Q: An arginine on a strand, right beside a loop aspartate, marks this site on an acetolactate synthase small subunit-like ACT domain-containing protein from unclassified Acidobacteriota. The binder is an antibody Fv.

The target sequence is: MHGIAIYFFNIPGAMMRVLNCFTRRGLIIQAVWCAPLGDRHRATVLVEAKAITVEQIVRELKSTVGVDSVQVLEKPQAEQLTQSHAEVTNGTNGSTVVKLSGPAEENRYLLEWLGAK

The starting design is: VH: QVQLQESGPGLVKPSQTLSLTCTVSAYSITGGFDWNWIRQHPGKGLEWIGYINGDGITNYNPSLKSRVTISRDTSKNQFSLKLSSVTAADTAVYYCARLSTLLRDQSWGQGTTLTVSS VL: DIQMTQSPSSLSASVGDRVTITCRASQNIYNVLAWYQQKPGKVPKPLIYSASKLESGVPSRFSGSGSGTDFTLTISSLQPEDVATYFCHQSLRIPKTFGAGTKLELK

The predicted pose of the binder on its target:
């Protein structure tokens, strides 16, 4: 299991070209997080692949139009991504409680984009 | 307002390593922007040297890549340029900058002049 | 590398004139283009981002247009304080590159 962070300018077709680097290889994308970050977008893609395949993907991403930087996440970060989920429970007064679990950085980007900060 | 300030020597001898530091205030260098070094040769245009982004990823101008290192000290909110094996051709004004092309809020330092003289 | 070609390299105009400066990229850069103003001895000042959007505090007489490979900076009515060199900049591809500049002078 590997997490890959991609920093790109959100120009026409950029996100599709980023994702196609994975899907054209027949890989199943396990999860994607994507949100604005400064004057870029940052996408984090979670995939199951061999290390050599990840190296090939990183090289292709770096030459993809719109992509500025690519980082393979360290193993502890990647493992934390596999545990991302939402828990829904009843609160003490009949309210509904939603707990988000997973990487704080990716959840922060989502919450900021939704205006929930 | 984000503010950037360069510091370093004004004069360096040929073959030495130039070391410049940019101090950033009012915004964390671990934020979402790139932290760039740019230089301007006397009477010439601007040349992009490289950047370090908020996650510490570096990218360099291929023309300088073998001689350039950009690093950061997040505890001091600083990022730095080292340029090795300098020659007279490296004489320029050096700027640090938070560049932003698809979003406003760009900010540049005031520049520092480096002279390479034997 | 993406080459940024500016024209003219210099021009003279009178106060009140409409001034047009062009920038051509050697490859499609979409709208990932900025314009800068630099006065002698000063740091470059950002004017335009995203090809056409004004930076904060930039007078409305400045405008940018274009996308893809051909871009234009326009000053609708030249003022004395607009005497400067103007640069375009692309950041889509590394190395990030600047145009050689257009020196604008008063007649």
């Amino acid at each position: 299991m590997h997490g890959i962070a991609i920093y790109f300018f959100n120009i026409p077709g950029a996100m599709m070209r980023v994702l196609n680097c994975f899907t054209r290889r027949g890989l199943i994308i396990q999860a994607v997080w994507c949100a604005p970050l400064g004057d870029r977008h940052r996408a984090t893609v979670l995939v199951e692949a061999k290390a050599i395949t990840v190296e090939q993907i990183v090289r292709e991403l770096k030459s993809t139009v719109g992509v500025d930087s690519v980082q393979v996440l360290e193993k502890p970060q990647a493992e934390q991504l596999t545990q991302s989920h939402a828990e829904v429970t009843n609160g003490t007064n009949g309210s509904t409680v939603v707990k988000l679990s997973g990487p704080a950085e990716e959840n922060r980007y989502l919450l900021e984009w939704l205006g929930a900060k | 307002q984000v503010q950037l300030q360069e510091s370093g020597p004004g004069l360096v001898k040929p073959s030495q390593t130039l070391s410049l530091t940019c101090t950033v205030s009012a915004y964390s260098i671990t934020g979402g922007f790139d932290w760039n070094w740019i230089r301007q040769h006397p009477g010439k245009g601007l040349e992009w040297i490289g950047y370090i982004n908020g996650d510490g990823i570096t990218n360099y101008n291929p023309s300088l890549k073998s001689r350039v290192t950009i690093s950061r000290d997040t505890s001091k909110n600083q990022f730095s340029l080292k340029l090795s094996s300098v020659t007279a051709a490296d004489t320029a004004v050096y700027y640090c900058a938070r560049l932003s092309t698809l979003l406003r809020d760009q900010s540049w330092g005031q520049g520092t002049t480096l002279t390479v003289s034997s | 590398d993406i080459q940024m070609t500016q024209s003219p390299s210099s021009l003279s105009a009178s106060v009140g004139d409409r001034v047009t400066i062009t920038c051509r990229a050697s490859q499609n850069i979409y709208n990932v283009l900025a314009w800068y103003q630099q006065k002698p001895g000063k740091v470059p000042k950002p004017l335009i981002y995203s090809a056409s959007k004004l930076e904060s505090g930039v007078p409305s007489r400045f405008s940018g247009s274009g996308s893809g490979t051909d871009f234009t900076l326009t000053i609708s009515s030249l003022q004395p304080e607009d005497v400067a060199t103007y640069f375009c900049h692309q950041s889509l591809r590394i190395p990030k590159t600047f145009g050689a500049g257009t020196k604008l002078e008063l007649k």

How do they meet?

A: Computation, not measurement, supplies the structures and decides whether each change strengthens binding, weakens it or leaves it alone. Numbering is sequential along each chain, not by an antibody scheme.

That arginine, target R40, forms a salt bridge with heavy-chain D34. Each also has a like charge nearby: light-chain K96 for the arginine, target D68 for the aspartate. CDR-H2 meets target Y7, R42, D68, S69 and Q71, while CDR-H3 covers target G38, D39 and F9. The light chain rests against hydrophobic target F9, I11 and P12. This design is our template until a candidate improves on it.

Q: What happens with heavy-chain D34→S / light-chain L92→F?

A: The pair is computed to be strongly unfavorable. Serine cannot keep the salt bridge to target R40, and phenylalanine adds bulk where leucine lies against target F9. Either could matter, but the candidate has no reliable pose to tell us which.

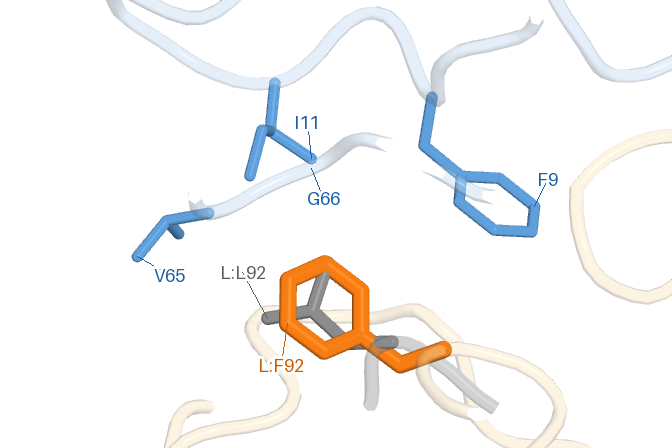
Light-chain L92→F is shown with target F9, I11, V65 and G66, with the old side chain gray, the new one orange and the target blue. Each close-up shows one of several predicted models, with close polar atoms joined by dashes; only those that persist from model to model count as bonds in the text.

Q: And heavy-chain T101→R / light-chain Y30→W / light-chain R93→I?

A: This too is computed to be very unfavorable. In the template, the threonine's backbone hydrogen-bonds to target D39, the tyrosine covers target I11 and P12, and the arginine grazes target V65. The new side chains cannot be placed with confidence, so the cause stays open.

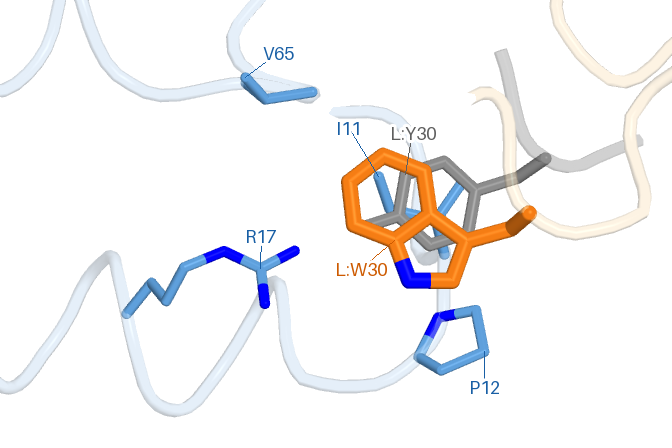
Light-chain Y30→W appears beside target I11, P12, R17 and V65.

Q: How about heavy-chain T101→Y / heavy-chain L102→R / light-chain V32→Y?

A: That combination is computed to be unfavorable. Light-chain Y32 reaches target I11 as well as F9, but heavy-chain R102 gives up the leucine's packing against that phenylalanine. Heavy-chain Y101 leans on target D39 without the backbone hydrogen bond, and heavy-chain S100 and L103 lose their packing there. A looser CDR-H3 probably outweighs the light chain's gain.

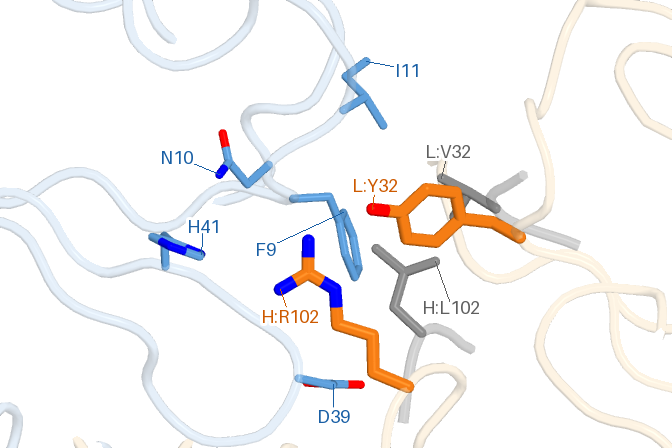
Light-chain V32→Y / heavy-chain L102→R are drawn with target F9, I11 and D39.

Q: What does heavy-chain G31→S / D34→Y do?

A: It is computed to be favorable and becomes the template. Heavy-chain position 31 has no steady target contact before or after. The tyrosine trades the salt bridge for packing against target R40 and removes a negative charge near target D68. That relief plausibly helps, though the change is not tested alone. The gain comes despite heavy-chain Y51, I57 and N59 losing contacts with target S69.

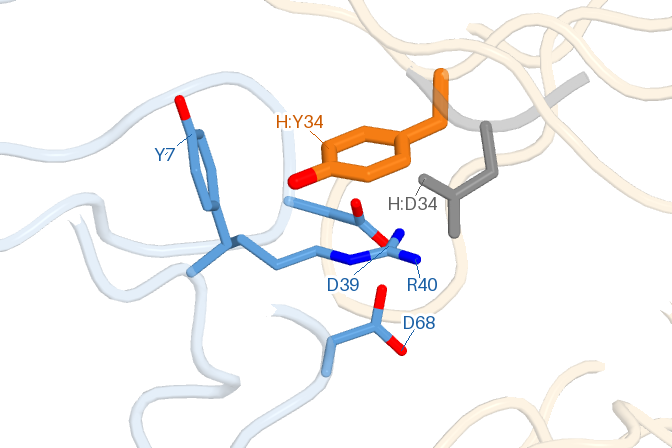
Heavy-chain D34→Y is shown among target Y7, D39, R40 and D68.

Q: What about heavy-chain N53→T / heavy-chain I57→N / light-chain K96→E?

A: These changes are computed to be strongly unfavorable. Light-chain E96 gains a salt bridge to target R40 but forfeits the one the template's lysine makes with target D68. Meanwhile, heavy-chain N57 loses the isoleucine's packing against target Y7 and Q71, and heavy-chain T53 loses a faint touch on that tyrosine. Heavy-chain D55 and Y51 also shed packing contacts. The new charge pair seems a poor exchange for all that.

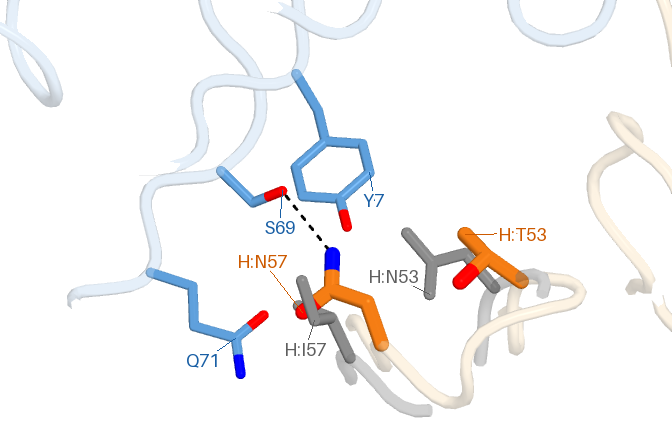
Heavy-chain I57→N / N53→T appear with target Y7, S69 and Q71.

Q: How does heavy-chain I57→H / T101→K / L103→N fare?

A: By a wide margin, it is computed to be unfavorable. Polar side chains replace the isoleucine against target Y7 and Q71 and the leucine against target G38 and D39, so lost packing is a possible reason. No dependable pose emerges, and nothing shows the lysine pairing with target D39.

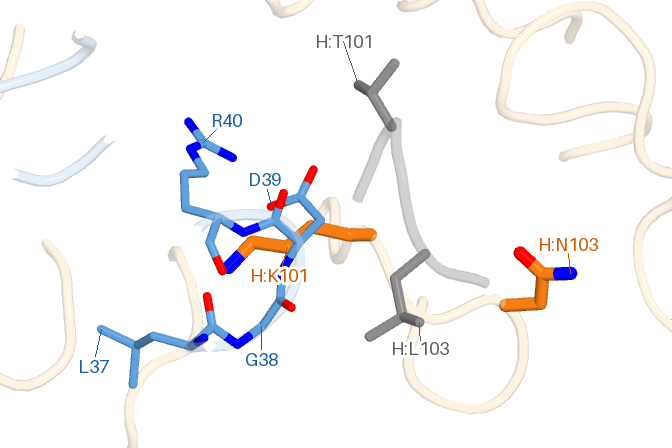
Heavy-chain T101→K / L103→N are laid onto the template's pose beside target L37, G38, D39 and R40.

Q: And heavy-chain Y34→F / light-chain K96→H?

A: The result is computed to be unfavorable. Phenylalanine still lies against target R40, whereas histidine only brushes that arginine and loses the salt bridge to target D68. The broken bridge is the likelier cause, although the tyrosine's missing hydroxyl may contribute.

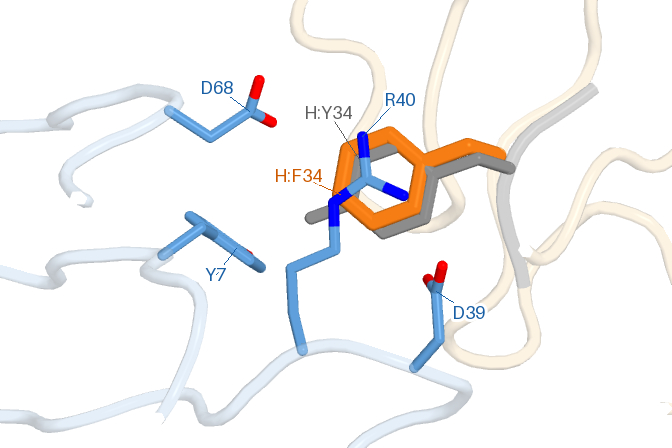
Heavy-chain Y34→F is drawn with target Y7, D39, R40 and D68.

Q: What comes of heavy-chain S100→Y / light-chain S91→M?

A: Together they are computed to be unfavorable. The tyrosine keeps contact with target D39 and adds G38, while the methionine only skims target F9, R40 and D68. These contacts do not explain the decline.

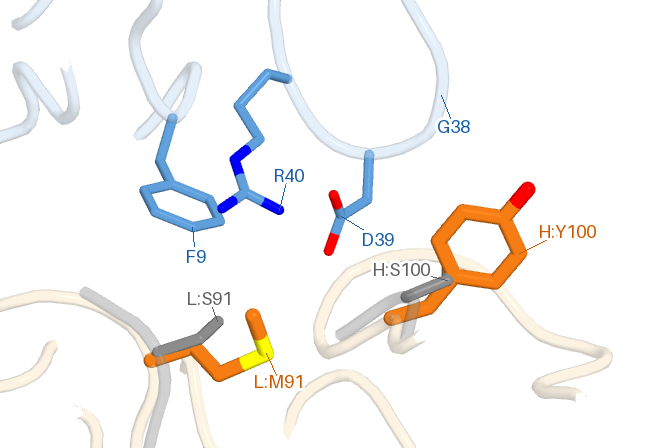
Heavy-chain S100→Y / light-chain S91→M are shown near target F9, G38, D39 and R40.

Q: What about heavy-chain I57→V / light-chain I94→K?

A: This candidate is computed to be favorable, so both changes carry forward. Valine, smaller but still branched and hydrophobic, preserves the packing against target Y7 and Q71. The lysine makes no steady contact, where isoleucine grazes target D68. Elsewhere, heavy-chain Y51 regains its hydrogen bond to target S69 and light-chain L92 reaches target I11, which suggests an indirect benefit from how the antibody settles.

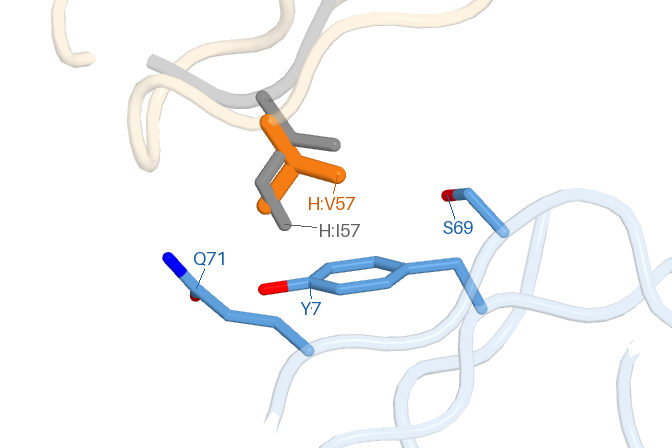
Heavy-chain I57→V appears beside target Y7, S69 and Q71.

Q: How does heavy-chain Y34→R / V57→L / L102→Y compare?

A: It is computed to be markedly unfavorable. The arginine forms salt bridges with target D39 and D68 but puts a positive charge against target R40. Heavy-chain L57 only grazes target Y7 and Q71, and heavy-chain Y102 loses both firm packing against target F9 and a backbone hydrogen bond to target D39. Hydrogen bonds to target G38 and S69 also go, although light-chain K94 gains one to the backbone of target D68. Charge repulsion and poorer fit may both contribute.

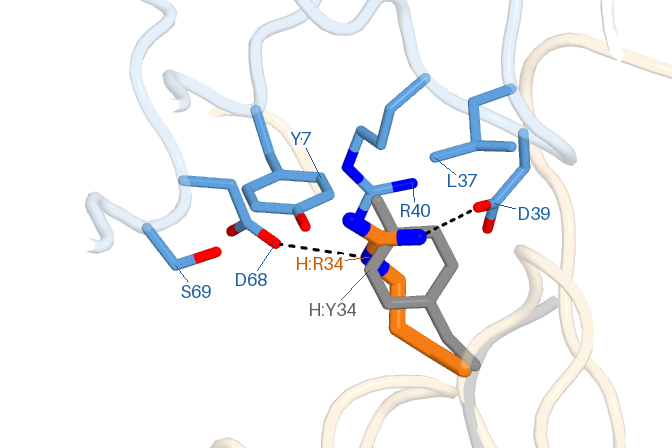
Heavy-chain Y34→R is shown with target Y7, L37, D39, R40 and D68.

Q: And light-chain L92→I / R93→I?

A: The effect is computed to be about neutral, and the template stays. Light-chain I92 keeps target F9 and I11 and adds G66, while light-chain I93 loses the arginine's contact with target V65. Light-chain Y30 picks up that valine but releases target P12. The gains and losses appear to cancel.

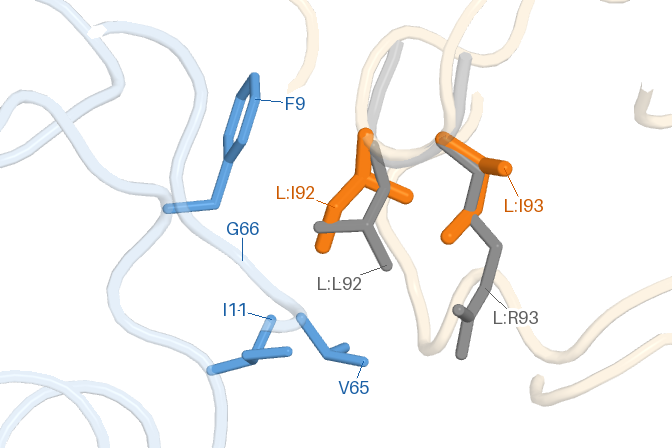
Light-chain L92→I / R93→I are drawn with target F9, I11, V65 and G66.

Q: What happens with heavy-chain Y34→W / L103→T / Q106→D?

A: The set is computed to be favorable and forms the new template. Tryptophan keeps the packing against target R40 and extends it to target Y7 and L37. Threonine holds target D39 but not G38, and the aspartate, like the glutamine it replaces, has no steady contact. Light-chain K94 gains a hydrogen bond to the backbone of target D68, while heavy-chain G32 loses its backbone bond to target G38. The broader ring is a plausible reason for the gain, but no candidate isolates it.

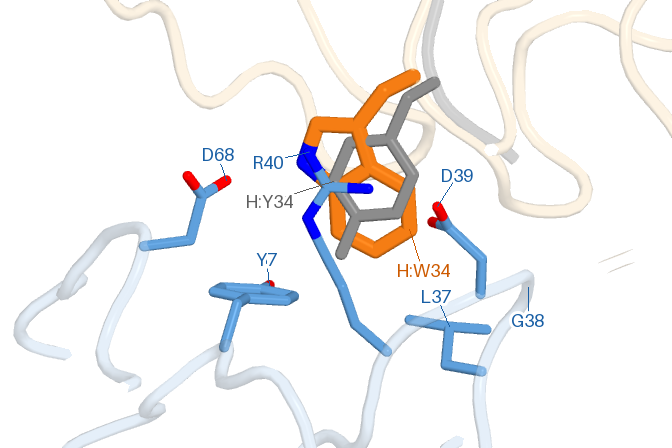
Heavy-chain Y34→W appears among target Y7, L37, D39, R40 and D68.

Q: How about heavy-chain Y51→R / heavy-chain T103→V / light-chain L92→D?

A: That candidate is computed to be strongly unfavorable. It removes the tyrosine that hydrogen-bonds to target D68 and S69, alters a residue touching target D39, and puts a charge where leucine meets target F9 and I11. Aspartate would suit that oily patch poorly, but without a trustworthy pose this remains an inference.

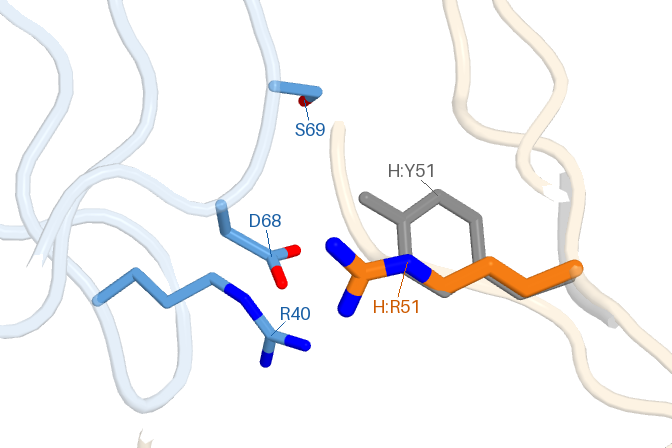
Heavy-chain Y51→R is laid onto the template's pose near target R40, D68 and S69.

Q: What does heavy-chain F33→Y / heavy-chain G54→A / light-chain S91→A do?

A: Overall it is computed to be roughly neutral, and it is not kept. Either aromatic ring rests on target G38, and heavy-chain position 54 still has no steady contact. Light-chain A91 settles against target F9, and the backbone of heavy-chain S31 gains a hydrogen bond to target R108, with no clear predicted benefit.

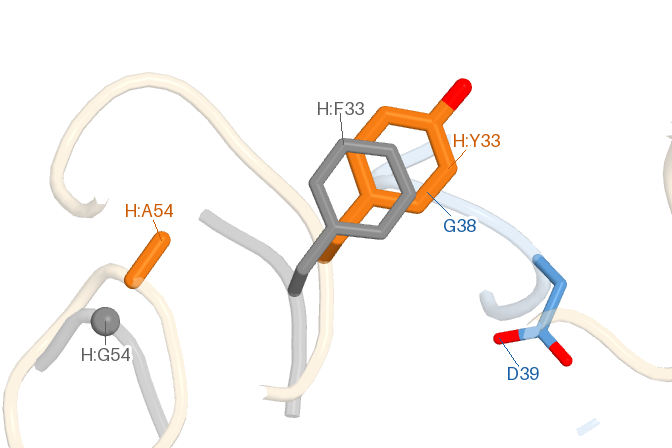
Heavy-chain F33→Y / G54→A are shown with target G38 and D39.

Q: And just heavy-chain F33→Y / light-chain S91→A?

A: Again the outcome is computed to be about neutral, leaving the template in place. The tyrosine keeps the contact with target G38, and here the alanine only brushes target F9 and D68, as serine does. Both positions seem to tolerate these modest changes.

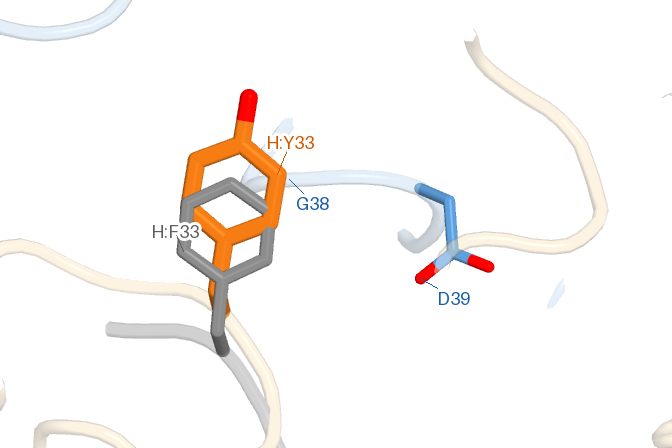
Heavy-chain F33→Y is drawn beside target G38 and D39.

Q: Which design comes out best overall?

A: The one carrying heavy-chain G31→S / D34→W / I57→V / L103→T / Q106→D and light-chain I94→K. It is computed to be far more favorable than the start, and its interface is predicted with confidence.

Its sequence is: VH: QVQLQESGPGLVKPSQTLSLTCTVSAYSITSGFWWNWIRQHPGKGLEWIGYINGDGVTNYNPSLKSRVTISRDTSKNQFSLKLSSVTAADTAVYYCARLSTLTRDDSWGQGTTLTVSS VL: DIQMTQSPSSLSASVGDRVTITCRASQNIYNVLAWYQQKPGKVPKPLIYSASKLESGVPSRFSGSGSGTDFTLTISSLQPEDVATYFCHQSLRKPKTFGAGTKLELK

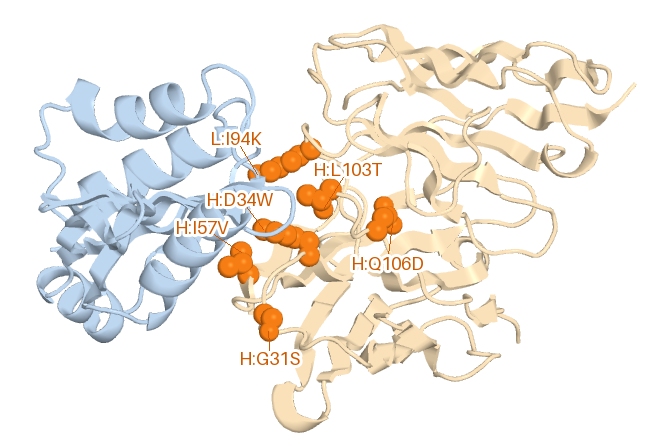
The whole final complex shows the target in pale blue and the binder in pale orange, with side chains that differ from the start as orange spheres.

Q: What does this target want from a binder?

A: Because the changes come in groups, single-position preferences are inferences. The predictions favor a broad aromatic at heavy-chain 34, with tryptophan spanning target Y7, L37 and R40, and valine or isoleucine at heavy-chain 57 against target Y7 and Q71. Around target F9, I11 and P12, they favor hydrophobic contact from heavy-chain L102 and light-chain Y30, V32 and leucine or isoleucine at 92.

The favored polar contacts center on target D68, with a salt bridge from light-chain K96 and hydrogen bonds from heavy-chain Y51, heavy-chain N59 and light-chain K94. Heavy-chain D55 pairs with target R42, and the CDR-H3 backbone holds target D39.

The predictions count against candidates with serine or arginine at heavy-chain 34, polar residues or leucine at heavy-chain 57, bulkier residues at heavy-chain 100 to 102, or a charge in place of the leucines against target F9. They also discourage replacing heavy-chain Y51 or light-chain K96, or gaining a salt bridge at the cost of the surrounding packing.